Biochemist: The target is an MYG1 family protein from Acetobacteraceae, possibly a single domain of it.

Target sequence: MAKLPQLPSGSFAEMRMLMFSHDRPLQLATHSGTFHADDCLAYVVLLGALGLGLDNGTHVLLRTRDRVALDAADIVWDVGGVADEARWRFDHHQPGAPKAPNGDPLSSVGLVWRTTSPGNSLTLGQRYVRNTLAGSGFPEVADDVVARIAENVRYKFVRHVDLVDNGVERTAPTDLTALVDAFNSSWDEPSQSDPAAFEARQLAGFLRASRMVAVALEQQVEKERGTVFASQAVARAWENCRSGITGLHPDLLELPRGMPWQRTAFELALPILYVMSPEPDGRWKLQAMPAEKGSLRNRLDMPEAWRGLQDAALEQACGIPGAAFVHRSGHLAIAATRDAALAMAQACLATRPSPAEALRKAWGR

Starting minibinder, 69 residues: MYTISVEPAYRLSTGKAYLVITLDDDGRRRVRIIPVPDPRPIHELLIRVADREAALEIAREIEAWARSL

Predicted complex (target, then binder):
Amino acid sequence: MAKLPQLPSGSFAEMRMLMFSHDRPLQLATHSGTFHADDCLAYVVLLGALGLGLDNGTHVLLRTRDRVALDAADIVWDVGGVADEARWRFDHHQPGAPKAPNGDPLSSVGLVWRTTSPGNSLTLGQRYVRNTLAGSGFPEVADDVVARIAENVRYKFVRHVDLVDNGVERTAPTDLTALVDAFNSSWDEPSQSDPAAFEARQLAGFLRASRMVAVALEQQVEKERGTVFASQAVARAWENCRSGITGLHPDLLELPRGMPWQRTAFELALPILYVMSPEPDGRWKLQAMPAEKGSLRNRLDMPEAWRGLQDAALEQACGIPGAAFVHRSGHLAIAATRDAALAMAQACLATRPSPAEALRKAWGR
Amino acid sequence: MYTISVEPAYRLSTGKAYLVITLDDDGRRRVRIIPVPDPRPIHELLIRVADREAALEIAREIEAWARSL
């Protein structure tokens, strides 16, 4: 006969504000009628952050404008005329509605995303991210990294729903706002002639749209996890390089695999000239550091004699067995092995003028 | 001081449910993820324990209980 574990009395003092203090299913309420991307996305964030399932009886979803029902609900978004985090109220239509620090207007999802409830150090957006990462096999991500992933998802994805909903940006035919809108009942549907049938149809549409939105948001989290993890990997690789632990030239950065590295290299003001990393096919990529963010110019170009060559012609020009390809622009090379990539990098670095040579060239003396 | 948390989680796209059990030892976290058929009516719990051996025992009992669901 299985029994619940016996827990110390009073051990729960810190928990009352993560779940409401009643034992009934939570009542989550938003407006009836036409739904939009921000209502669906806010709902998805609330479910994921609170560990609730979609359309499986884990909570009661109310789509209503009745004030008595809204006042009685545990959580209300996009209706009710109040923005009050302590009361779980997330409307943005009233005068004086909160804005992002940069002045961007928020919709209901922007308010939900940023909210920190009493007794919880994470925002609901951060809780959503943490829970999504745990379900994707990344349960031990530190809170500050979760916060970075959450801010990336907010800025790149959630913010645009906020801006379209508030009329600051125009919707595009394939953006999330346009896609969600298509789930609303059309004027010509038979359900339009009967109020109860209409509300049932809108509820079904809202849930279908929310399923699509849930997939989209989960994938944004996984994408931004990869971006933030790459930033950490680049910073770690730089520490190894700067400390001398790698034994490599200090202007050459080796990464354990291909990843987005340029943004981090500029953010940290790395003085590197080249980055090398293995490709999934076993070959190695050597990339020149751009002179400026977004520039087509490099800090140090690969030798002109190598550019546009491949295979035997390249090996003959550079003298390096395993050199496979150099792009015409001189920004990218491919080598068959790590040793070949390293040899190419060392040859490129050897073309760098000394500080004394650079000074002499600048003055023409 | 040791903190044990039990949080329900749900992957909305797949409908899969699990419990996230965290033992936090002064910022050092151990996490266990236990698939469950339905996280309901599993409440979110936070348990603070001063004694290390008691904390480890409670965490093991909670994990065993979660796996029995």

Where does the binder sit?

Structural biologist: Against the target's N-terminal stretch, including a short strand, and across several helices and loops. All structures and outcomes here are computed predictions, not measurements.

Biochemist: Each round is compared with the parent sequence, the best design so far. What is the expected effect of A54E?

Structural biologist: It is expected to diminish binding. A54, in the binder's helix, has no steady target contact, and the variant cannot be placed reliably, so contacts don't explain the loss.

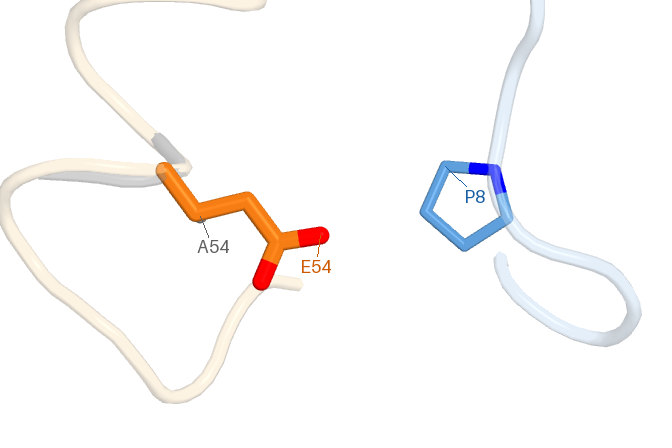
A54E overlaid on the parent's pose near target P8, with the old side chain gray, the new one orange and target residues blue. Only one of the repeated predictions is pictured each time, with dashes for its possible hydrogen bonds; some don't hold up in repeat predictions, and the text doesn't count them.

Biochemist: Are P8N and R11H together expected to increase affinity?

Structural biologist: No, a large decrease is expected. In the binder's first strand, P8 only grazes the target, while R11 hydrogen-bonds to target S136 and forms salt bridges with E218 and E222. The variant's pose is uncertain. Histidine probably lacks the reach and charge for those bridges, but either substitution could be responsible.

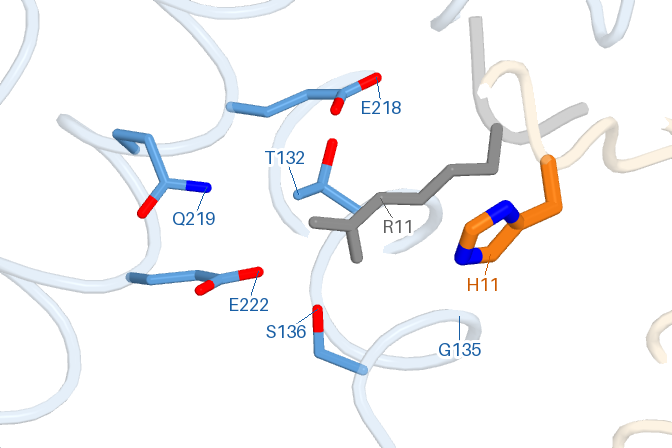
R11H overlaid on the parent's pose near target S136, E218 and E222.

Biochemist: How does Y18N alter the interaction?

Structural biologist: The predicted interaction is greatly diminished. Y18, in the second strand, lies against target G135, and no dependable pose emerges with asparagine. A broad ring may cover the backbone that glycine leaves exposed better than a small amide can.

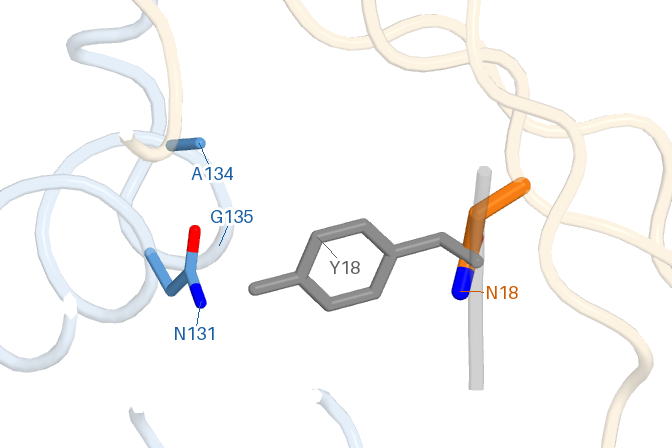
Y18N overlaid on the parent's pose near target N131, A134 and G135.

Biochemist: Up, down or flat: how does I33V affect binding?

Structural biologist: Sharply up in the prediction, so it enters the parent sequence. Both side chains sit against target A134 and P139 from the third strand. Binder V31 gains a backbone hydrogen bond to target E140, and the binder's helix gains contact with target P5. The smaller valine may let the strand settle closer.

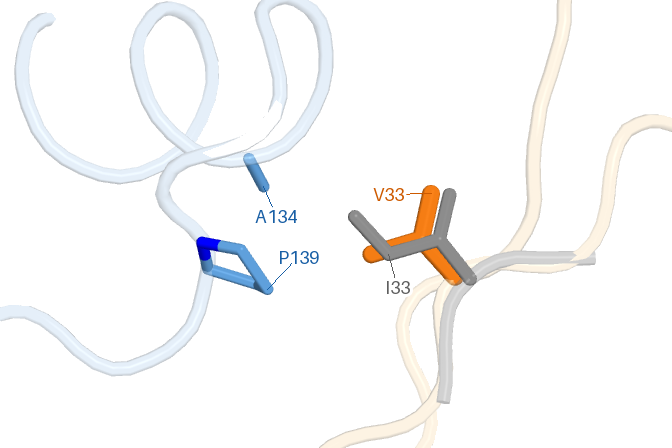
I33V beside target A134 and P139.

Biochemist: What should S5R with L12Y do?

Structural biologist: They are expected to enhance binding, and both carry forward. Where S5 has no steady contact, R5 hydrogen-bonds to the backbone of target G119. Loop residue L12 touches target L47, L54 and A214. Tyrosine keeps these, adds V44, S210 and R211, and hydrogen-bonds to the L207 backbone. It seems to fill this partly hydrophobic pocket better, though neither substitution is tested alone.

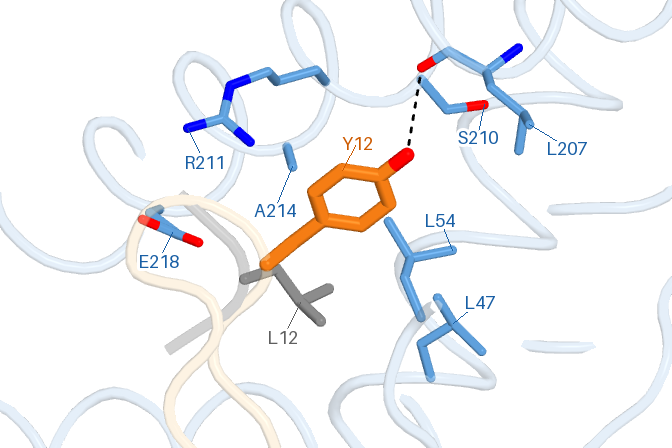
L12Y among target L47, L54, L207, S210, R211 and A214.

Biochemist: Is V33E expected to increase affinity?

Structural biologist: No, a large decrease is expected. Valine rests on target A134 and P139, whereas glutamate yields no reliable placement. That nonpolar patch probably cannot compensate for stripping water from a charged group.

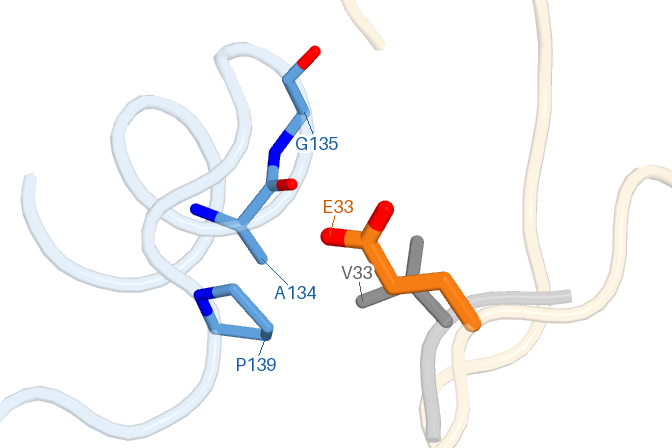
V33E near target A134, G135 and P139.

Biochemist: How does R48V change the interaction?

Structural biologist: It is predicted to be much weaker. R48, in the fourth strand, pairs backbone to backbone with target E14, though it lies near the like charge of target R16. With valine the pose is uncertain. Any relief from repulsion is apparently outweighed, perhaps because a nonpolar group suits these charged surroundings poorly.

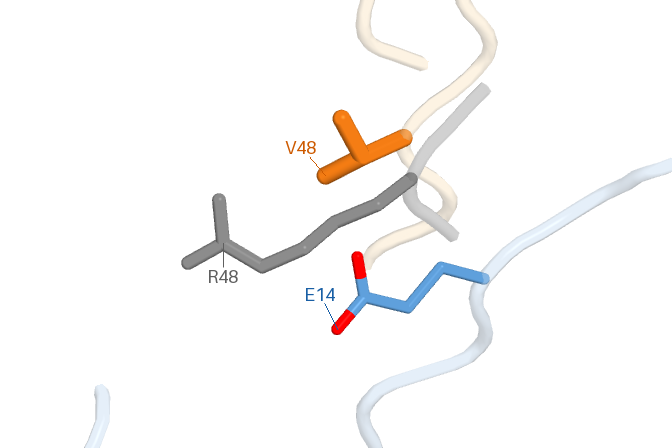
R48V beside target E14.

Biochemist: And R48F: up, down or flat?

Structural biologist: Far down, as modelled. Phenylalanine keeps the backbone bond to target E14 and leans on R16, but the binder's first strand loses hydrogen bonds to target G51, N120 and S136. Again a hydrophobic residue seems unsuitable, although the local contacts don't show why.

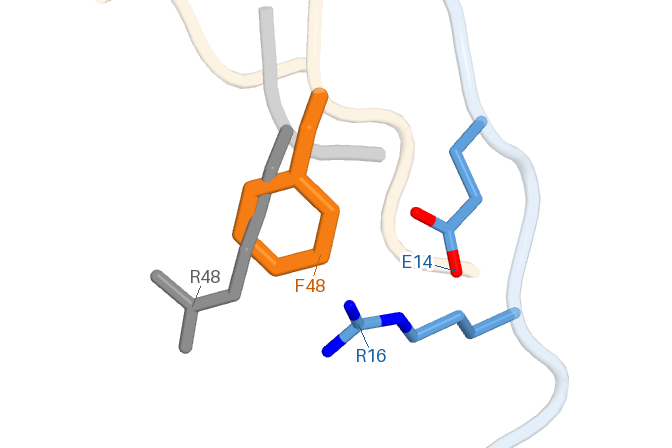
R48F beside target E14 and R16.

Biochemist: What effect is expected from P39L?

Structural biologist: Enhanced binding is expected, and it joins the parent sequence. Both residues touch target N56 from a binder loop. Elsewhere, binder Y10 and H43 gain hydrogen bonds to the backbones of target L54 and F20, while R11 loses its salt bridge to target E218. Removing proline's constraint may let the loop adjust.

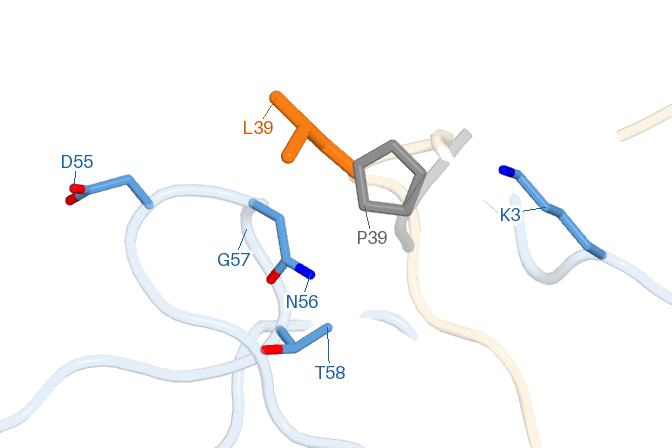
P39L near target K3, N56 and T58.

Biochemist: Should E7V raise affinity?

Structural biologist: No, a steep drop is predicted. E7, in the first strand, forms a salt bridge with target R130 and a hydrogen bond to N120. Valine merely touches R130, and binder R5 and P8 lose their hydrogen bonds too. The carboxylate probably anchors this stretch.

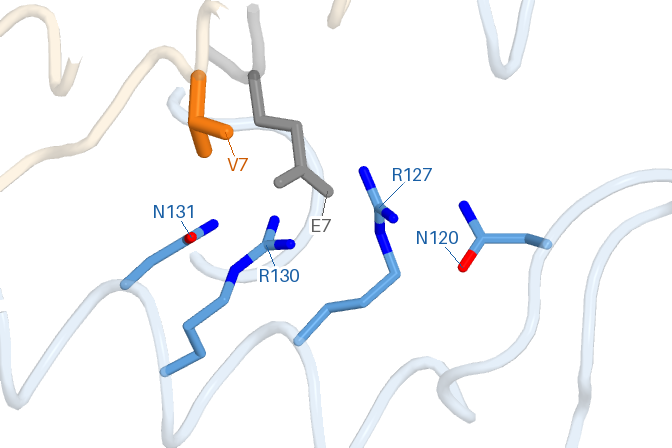
E7V near target N120, R127 and R130.

Biochemist: How do L45Q and L46F together alter the interaction?

Structural biologist: The modelled interaction is diminished. In the fourth strand, L45 nestles against target L4, P5 and M17, while L46 touches target L18 and pairs with the R16 backbone. In the variant the binder shifts, and both new residues pair with target M17. Lost hydrophobic packing or altered strand pairing may be the cause, and the two substitutions can't be separated.

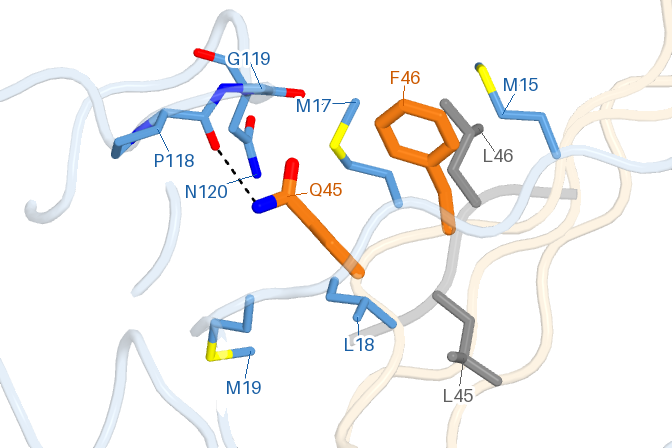
L45Q and L46F near target M17, L18 and P118.

Biochemist: Up, down or flat for P8I with Y10N?

Structural biologist: Steeply down, by prediction. Binder P8 pairs with the backbone of target G51, and Y10 covers target L47 and G51 through G53 while hydrogen-bonding to the L54 backbone. The variant shifts: I8 bonds through its backbone to target N131 instead, and N10 bonds to the L52 backbone without the ring's packing. Either loss could matter.

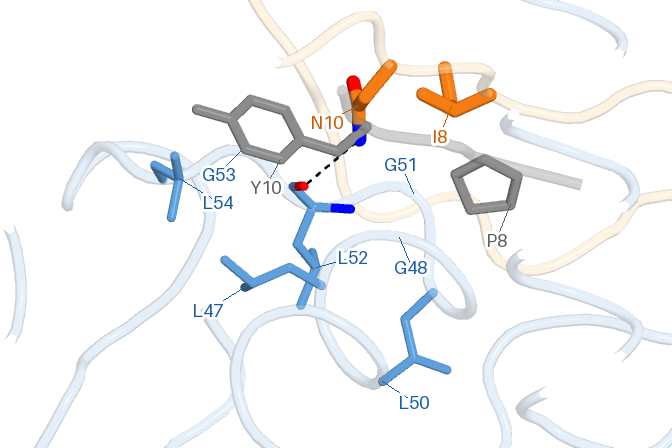
P8I and Y10N near target L47, G51, L52 and L54.

Biochemist: What is expected of D38N with L39P?

Structural biologist: They are expected to diminish binding. In this loop, D38 only brushes target K3, while N38 contacts target N56, as either residue at 39 does. Binder H43 loses its bond to target F20. That fits a reversal of the P39L gain, though D38N may contribute.

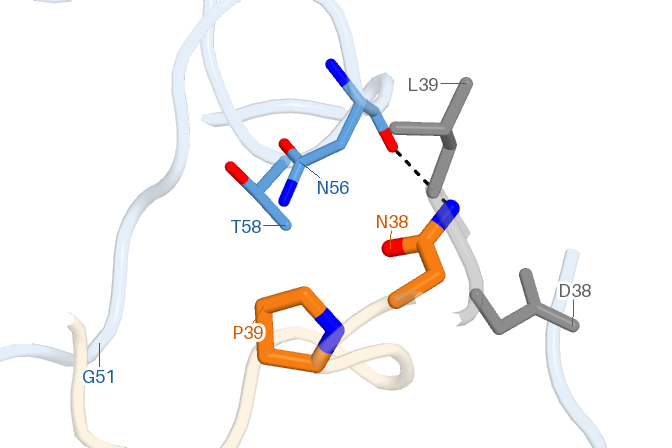
D38N and L39P near target N56 and T58, with the parent overlaid on the new pose.

Biochemist: Is R48Q expected to increase affinity?

Structural biologist: No, essentially no change is expected, so R48 stays. Glutamine keeps the backbone pairing with target E14 and removes the like charge near R16, while binder H43 loses its bond to target F20. Set beside valine and phenylalanine, this suggests that a flexible polar side chain matters more than a positive charge.

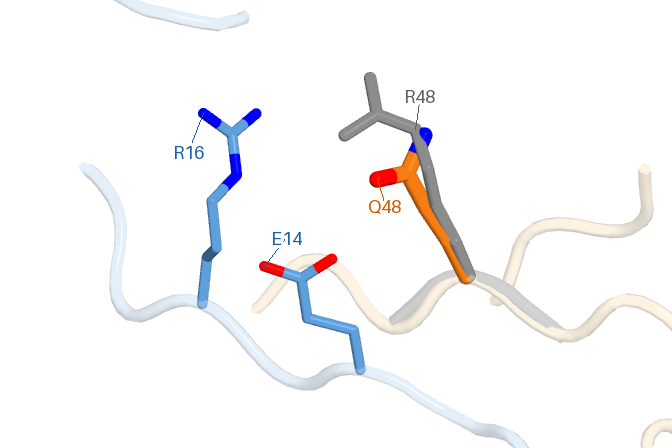
R48Q beside target E14 and R16.

Biochemist: Which design is best overall?

Structural biologist: The one carrying S5R, L12Y, I33V and P39L. It is predicted to bind far better than the start, with a confidently modelled interface.

Final sequence: MYTIRVEPAYRYSTGKAYLVITLDDDGRRRVRVIPVPDLRPIHELLIRVADREAALEIAREIEAWARSL

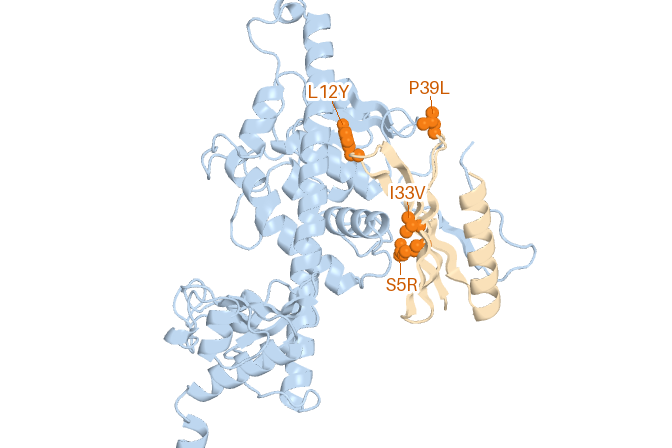
The final complex, with the target pale blue, the binder pale orange and the side chains changed by S5R, L12Y, I33V and P39L as orange spheres.

Biochemist: So what does this target want from a binder?

Structural biologist: Along the binder's first strand, the predictions favor glutamate at 7, facing target R130. On the evidence of paired substitutions, they also favor arginine at 5 and 11, proline at 8, and tyrosine at 10 and at loop position 12. Elsewhere they prefer tyrosine at 18 over target G135, a small nonpolar valine at 33, and leucine rather than proline at 39. The fourth strand pairs with the target's strand and does best with leucines at 45 and 46, tested together, and a long polar residue at 48.

They disfavor glutamate at 33 or 54, hydrophobic replacements at 7 or 48, and trading interface tyrosines for asparagine.